The target is a DUF2642 domain-containing protein from Ammoniphilus.

Target sequence: MNEEMRRQLQESLGQQIEIQTKTSGKIRGVLSWLSPDRCMAEITLTTGEINTVTDVQIKSIRRI

Starting antibody Fv, numbered sequentially along each chain: VH: DVKLVESGGGLVKLGGSLKLSCAASGFTFSDSSMSWVRQTPEKRLELVAVIETSGSGTYYPDTVKGRFTISRDNAQNTLYLQMSSLKSEDTALYYCARWDTSNNRYVFYWGQGTTLTVSS VL: DVVMTQTPLSLPVSLGDQASISCRSSQSVANIIGISYLHWYLQKPGQSPKLLIYKASIRASGVPDRFSGSGSGTDFTLKISRVEAEDLGVYFCSQFFDQPMTFGGGTKLEIK

Modelled complex:
Amino acid sequence: MNEEMRRQLQESLGQQIEIQTKTSGKIRGVLSWLSPDRCMAEITLTTGEINTVTDVQIKSIRRI
Amino acid sequence: DVKLVESGGGLVKLGGSLKLSCAASGFTFSDSSMSWVRQTPEKRLELVAVIETSGSGTYYPDTVKGRFTISRDNAQNTLYLQMSSLKSEDTALYYCARWDTSNNRYVFYWGQGTTLTVSS
Amino acid sequence: DVVMTQTPLSLPVSLGDQASISCRSSQSVANIIGISYLHWYLQKPGQSPKLLIYKASIRASGVPDRFSGSGSGTDFTLKISRVEAEDLGVYFCSQFFDQPMTFGGGTKLEIK
């Protein structure tokens, strides 16, 4: 994951986002936490379920 | 399955230098952020350094910034801590730690530690 | 930095007693949906710390249900309903909501 994508994650904290993963499709929800090293994110789904993704798993990010 | 084995600790004089190593196995090393954490003789735990998966991003608290350098060799599954300008307050047991993300967790898996003693 | 304050520093008990350990943070360690990034580790004598409870209340794999965590935001409690000999050691709370990760000063659980 490049530096622009890390910055994009940091700027999206608390927002609705969609993350395209390299292997498991798309994750949509609130970016509810970003690790301080910006290497791991938690996405809270509308169900309340928390999905985690690491920087190496992320293909692309967009706000929705 | 996960193993973190630290080495390179020892006795060093004030102002000296030492490099610690941590051999990792049982997980995909290049997919994990890694850290060094120390435990003082008073048993207090302190984060010392963090390194991102690629090795390009690092974090240091002010107590060690400019004196300590974390690095990694993803081909060799090894984490390093280069320490210089050592002070008496750097005396501690130094743990290698992996950021464990399994089961939607965000916690450390700790190695066994290696001891640094700084003497006058 | 987020300061983590544990009390008591030493907790002498008899086997079978209930034990209670407090951890307070100098600022909230909860995200916008109320999840607290507060974790408990147990360091048994001669061992490295091992995860006990994460996100305030969730037991790690293999941790007996006599351990329970509670609290949110800034005030957290670890309870052991019936202390056994294997529970002795030093308990640490930690947060990693903000950089750097910081730890409480530890609570030594010991036989009186």

All structures and binding effects described here are predicted by computer, and none comes from an experiment.

Round 1 pairs heavy-chain T53S with heavy-chain Y106W, taking the starting design as the reference. T53, in CDR-H2, only grazes target C39, D55 and V56, while Y106, in CDR-H3, rests against target W33, S35 and M40. What happens when one side chain shrinks and the other grows?

Prediction: The pair is expected to reduce affinity sharply. The model finds no reliable placement for the antibody, so there are no new contacts to read, and this round alone cannot say which replacement is responsible.

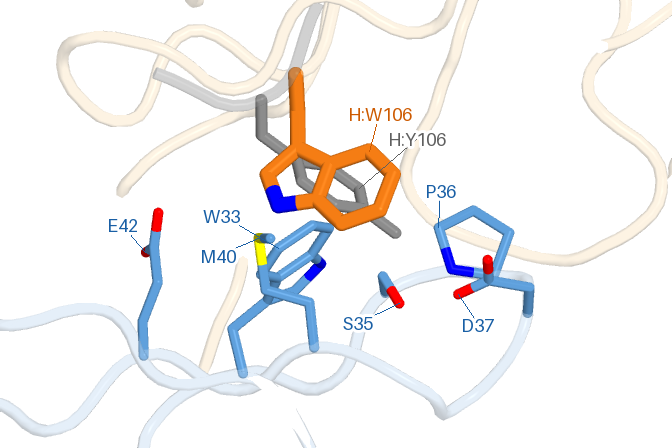
Heavy-chain Y106W near target W33, S35 and M40, with the old side chain in gray, the new one in orange and target residues in blue. In every panel, a dashed line is a polar contact in that particular model; a bond that most other predictions lack is treated as absent in the text.

Round 2 makes heavy-chain Y106W alone. How does tryptophan fare where tyrosine lies against target W33, S35 and M40?

Prediction: A large reduction in affinity is again expected, and the binding pose is uncertain. This replacement is enough to account for round 1. The larger indole ring may not fit the space available in the starting design.

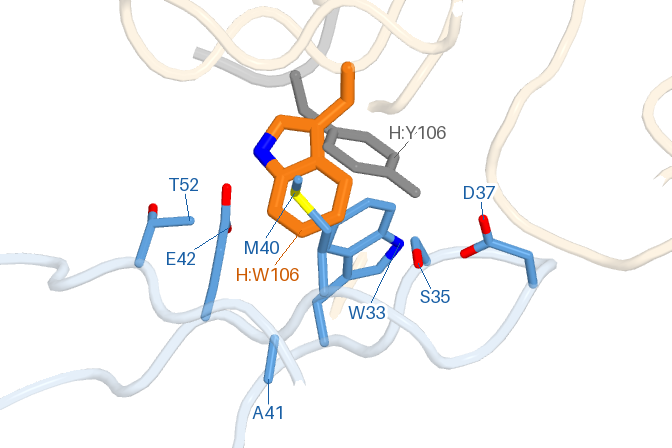
Heavy-chain Y106W with target residues including W33, S35, M40 and T52.

Round 3 makes heavy-chain T53S alone, keeping the hydroxyl and removing a methyl group. What does that do to a residue that lightly brushes target C39, D55 and V56?

Prediction: Affinity is expected to stay about the same, and the reference is kept. S53 donates a hydrogen bond to target D55, and heavy-chain E52 gains close contact with target R6. An exposed hydrogen bond may add little because both partners could otherwise bond to water.

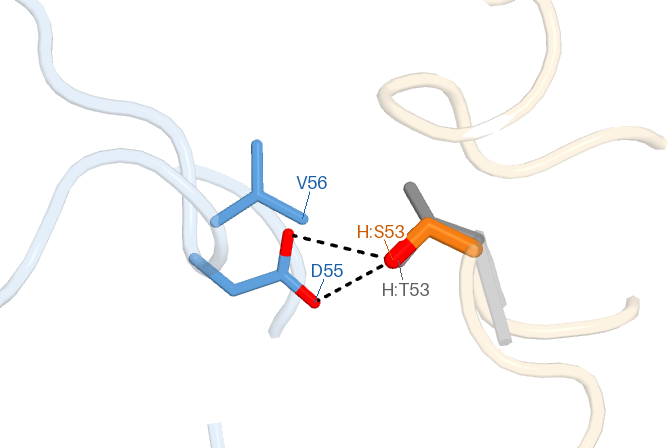
Heavy-chain T53S beside target D55 and V56.

Round 4 tries heavy-chain S33N in CDR-H1. The serine hydrogen-bonds to D37, in a loop of the target. How does an amide compare with a hydroxyl here?

Prediction: The replacement is expected to reduce affinity greatly, and no dependable pose emerges. Asparagine can also donate hydrogen bonds, but it is longer and bulkier, so it may crowd the loop that serine fits against.

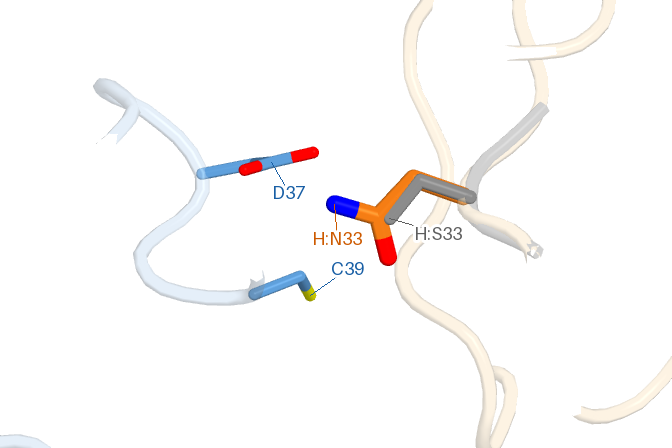
Heavy-chain S33N, overlaid on the earlier design's pose, with target D37 and C39.

Round 5 introduces heavy-chain N104I in CDR-H3. N104 lies along a target strand, touching T52 and hydrogen-bonding to both T52 and the backbone of I50. What follows from a hydrophobic side chain of similar size?

Prediction: Expected affinity falls steeply, with no trustworthy model of the complex. Isoleucine's side chain cannot form hydrogen bonds, so a plausible cause is the loss of a polar partner for that strand.

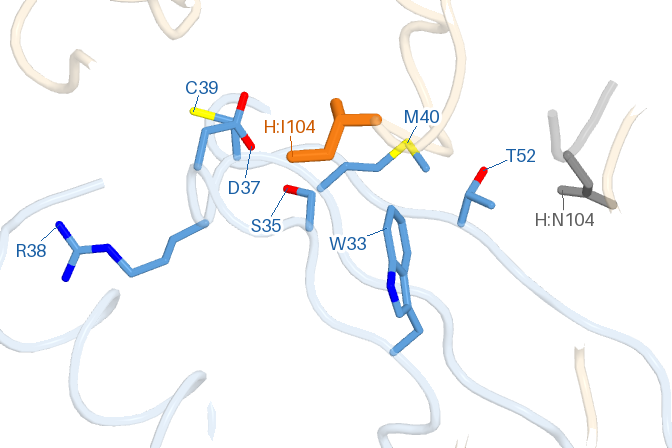
Heavy-chain N104I, overlaid on the earlier design's pose, with target residues including W33, M40 and T52.

Round 6 combines heavy-chain E52Y with light-chain Y37P. E52, in CDR-H2, forms salt bridges with target R6 and R38 and touches C39. Y37, in CDR-L1, contacts target W33 and E42 and hydrogen-bonds to the latter. How does the interface respond?

Prediction: Together they are expected to reduce affinity severely, and the pose cannot be settled. Tyrosine removes the charge facing the arginines, while proline removes a ring and a hydroxyl and constrains the backbone. Either or both could be the cause.

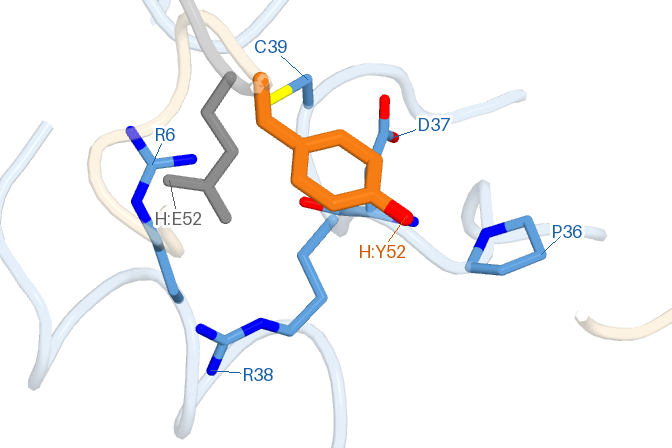
Heavy-chain E52Y, overlaid on the earlier design's pose, with target R6, R38, C39 and their neighbors.

Round 7 tests heavy-chain N104W. What does a large aromatic ring do in place of the amide that bonds to target T52 and the I50 backbone?

Prediction: Much lower affinity is expected, again without a reliable pose. Tryptophan has a hydrogen-bond donor, but its size and geometry are quite unlike asparagine's. Taken with N104I, this suggests that the position suits a compact polar group.

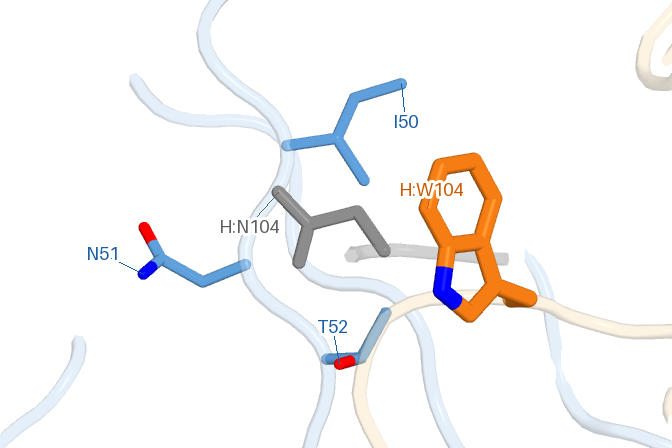
Heavy-chain N104W, overlaid on the earlier design's pose, beside target I50, N51 and T52.

Round 8 brings together heavy-chain T101Q and light-chain Y37K. T101, in CDR-H3, leans on target M40, and Y37 meets target W33 and E42. What comes of a longer polar side chain at one site and a positive charge at the other?

Prediction: The pair is expected to leave affinity essentially unchanged, so the reference stands. Q101 still touches M40, and K37 keeps contact with W33 while forming a salt bridge to E42. However, light-chain K55 loses its own bridge to E42, and light-chain N31 and I33 let go of target S32. Heavy-chain S33 and W99 gain contacts with the target loop around D37. Gains and losses appear to cancel.

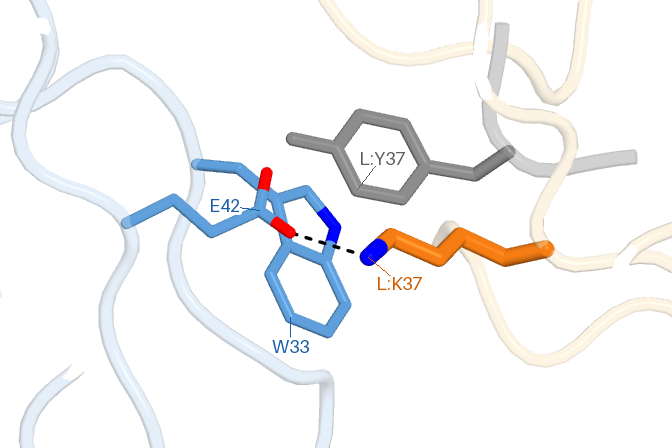
Light-chain Y37K with target W33 and E42.

Round 9 joins heavy-chain N104G to heavy-chain Y106W. N104 bonds to the target strand at I50 and T52, and Y106 sits against target W33, S35 and M40. What happens when one side chain disappears as a nearby one grows?

Prediction: This combination is expected to reduce affinity, and its pose is uncertain. The drop is milder than for Y106W alone. Glycine may give the loop some freedom to accommodate tryptophan, at the price of asparagine's side-chain bonds, but no dependable structure supports that idea.

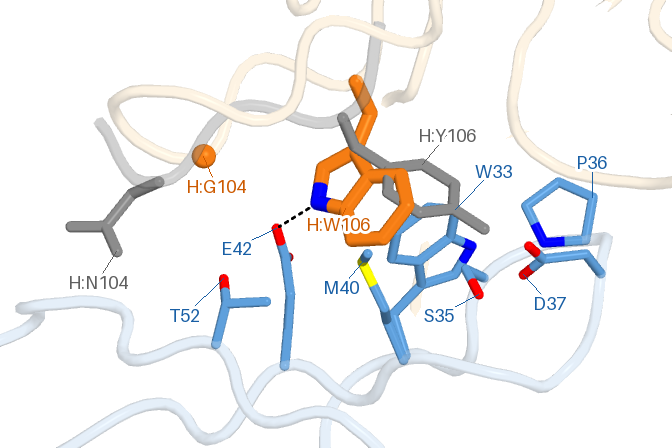
Heavy-chain Y106W and N104G with target residues including W33, M40, E42 and T52.

Round 10 makes heavy-chain V107D in CDR-H3. The valine has no consistent contact with the target. What effect does a negative charge have there?

Prediction: V107D is expected to enhance affinity, and this design becomes the reference. D107 makes no lasting target contact either, while heavy-chain T101 loses touch with target M40 and heavy-chain Y106 with target W33. These contacts do not explain the gain. An indirect effect on the shape of CDR-H3 is one possibility.

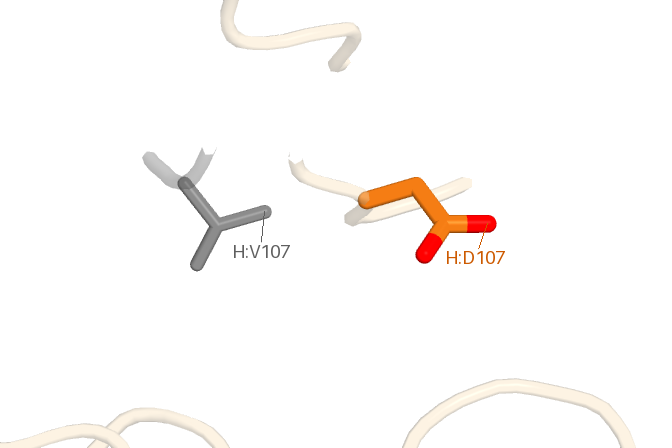
Heavy-chain V107D, with the old binder overlaid on the new pose and no target residue close enough to be drawn.

Round 11 adds light-chain Y37F and F97I to the reference, which now carries V107D. Y37 touches target W33 and hydrogen-bonds to target E42, and F97, in CDR-L3, also lies against W33. How does removing a hydroxyl from one and a ring from the other play out?

Prediction: A reduction in affinity is expected. F37 still touches W33 and E42 but cannot make the hydrogen bond, and I97 only skims W33 and P36. Other contacts rearrange: heavy-chain Y106 picks up W33 and a bond to E42, while light-chain I35 loses target I50. Both the missing hydroxyl and the thinner cover over W33 may contribute.

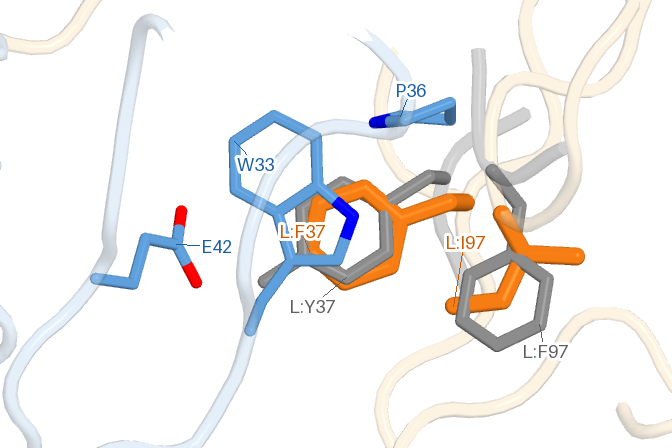
Light-chain Y37F and F97I with target W33, P36 and E42.

Round 12 tries heavy-chain D31L in CDR-H1. The aspartate rests against V56, in a target helix. What changes when leucine faces that valine?

Prediction: Leucine is expected to reduce affinity. It touches V56 just as aspartate does and gains no other partner, so the contacts leave the result unexplained. The position may be exposed enough to favor a water-friendly side chain.

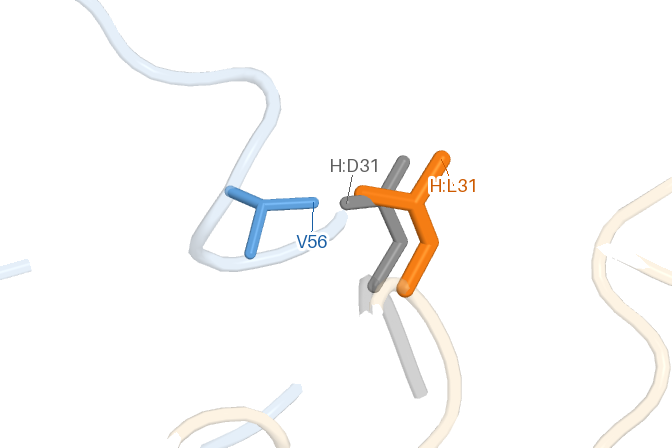
Heavy-chain D31L next to target V56.

Round 13 places light-chain I35P in CDR-L1, where isoleucine makes a hydrophobic contact with target I50. How does proline serve in that role?

Prediction: Affinity is expected to drop markedly, although P35 still touches I50. Elsewhere, heavy-chain T101 regains target M40, heavy-chain N104 bonds to the target T52 backbone, and heavy-chain E52 comes near the like-charged target E3. These shifts offer no clear explanation. Proline may strain CDR-L1 or cover I50 less fully.

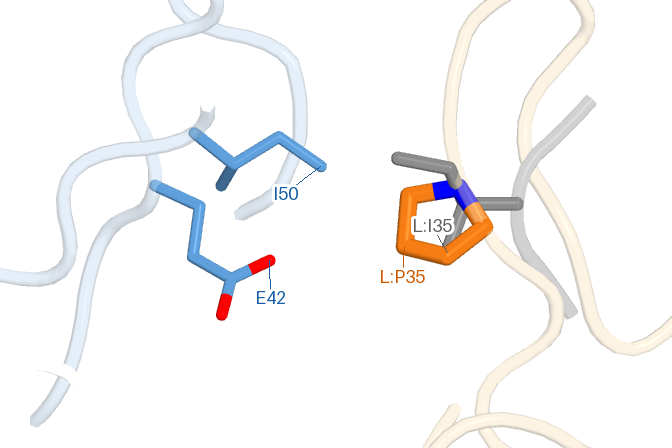
Light-chain I35P with target E42 and I50.

Round 14 couples light-chain F96L with light-chain Q99Y, both in CDR-L3. In the reference, F96 nestles among target W33, S35, P36, D37 and M40, while Q99 touches P36 and hydrogen-bonds to its backbone. What results from taking a ring off one position and putting one on the other?

Prediction: The two replacements are expected to reduce affinity substantially, and the model cannot place the antibody with confidence. Leucine may underfill the space around F96, and tyrosine may crowd P36 or forfeit the backbone bond. Their separate effects are unknown.

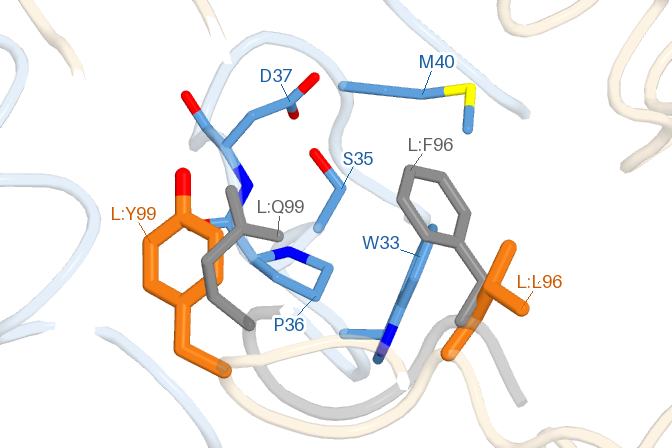
Light-chain F96L and Q99Y with target W33, S35, P36, D37 and M40.

Round 15 applies heavy-chain T53S and Y106W to the reference containing V107D. Here T53 rests against target V56, and Y106 makes only glancing contact with target E42 and T52. What does the pair do in this setting?

Prediction: It is expected to enhance affinity greatly, and the design becomes the reference. S53 hydrogen-bonds to target D55, and W106 lies against target W33 while hydrogen-bonding to target T52. Heavy-chain T101 returns to target M40 and heavy-chain N104 bonds to the T52 backbone, though heavy-chain E52 sits close to the like-charged target E3.

Only V107D distinguishes this design from that of round 1, so the pair's effect depends on position 107. D107 may reposition CDR-H3 so that the indole fits. Neither replacement is tested alone in this background, so they share the credit.

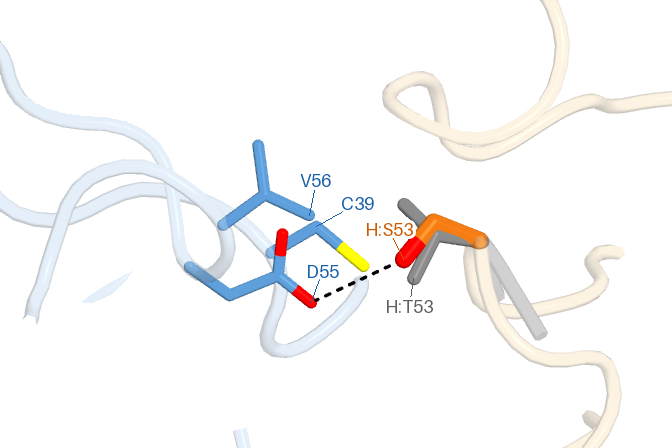
Heavy-chain T53S with target C39, D55 and V56.

The best design overall carries heavy-chain T53S, Y106W and V107D. It has a confidently modelled interface and is expected to bind far more strongly than the starting design.

Final sequence: VH: DVKLVESGGGLVKLGGSLKLSCAASGFTFSDSSMSWVRQTPEKRLELVAVIESSGSGTYYPDTVKGRFTISRDNAQNTLYLQMSSLKSEDTALYYCARWDTSNNRWDFYWGQGTTLTVSS VL: DVVMTQTPLSLPVSLGDQASISCRSSQSVANIIGISYLHWYLQKPGQSPKLLIYKASIRASGVPDRFSGSGSGTDFTLKISRVEAEDLGVYFCSQFFDQPMTFGGGTKLEIK

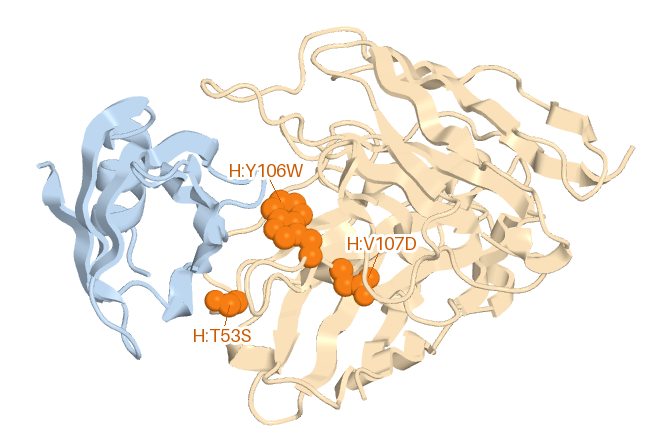
The whole final complex, with the target in pale blue, the binder in pale orange and side chains that differ from the start as orange spheres.

For this target, the predictions favor aromatic cover over W33, supplied by heavy-chain W106 and light-chain Y37, F96 and F97, with F96 also reaching M40. The neighboring target loop suits a small hydroxyl at heavy-chain 33 for D37, and the favored design keeps light-chain Q99 at the P36 backbone. It also matches charges, with heavy-chain E52 facing target R6 and R38, and light-chain K55 joining the Y37 hydroxyl at target E42. Along the strand bearing target I50 and T52, the preferred partners are isoleucine at light-chain 35 and a compact amide at heavy-chain 104.

The predictions argue against a bulkier side chain at heavy-chain 33, hydrophobic replacements at heavy-chain 31 or 104, proline in the tested CDR-L1 positions, and paired changes that strip rings from CDR-L3. They favor tryptophan at heavy-chain 106 only in company with S53, which bonds to target D55, and D107, which helps without any steady target contact of its own.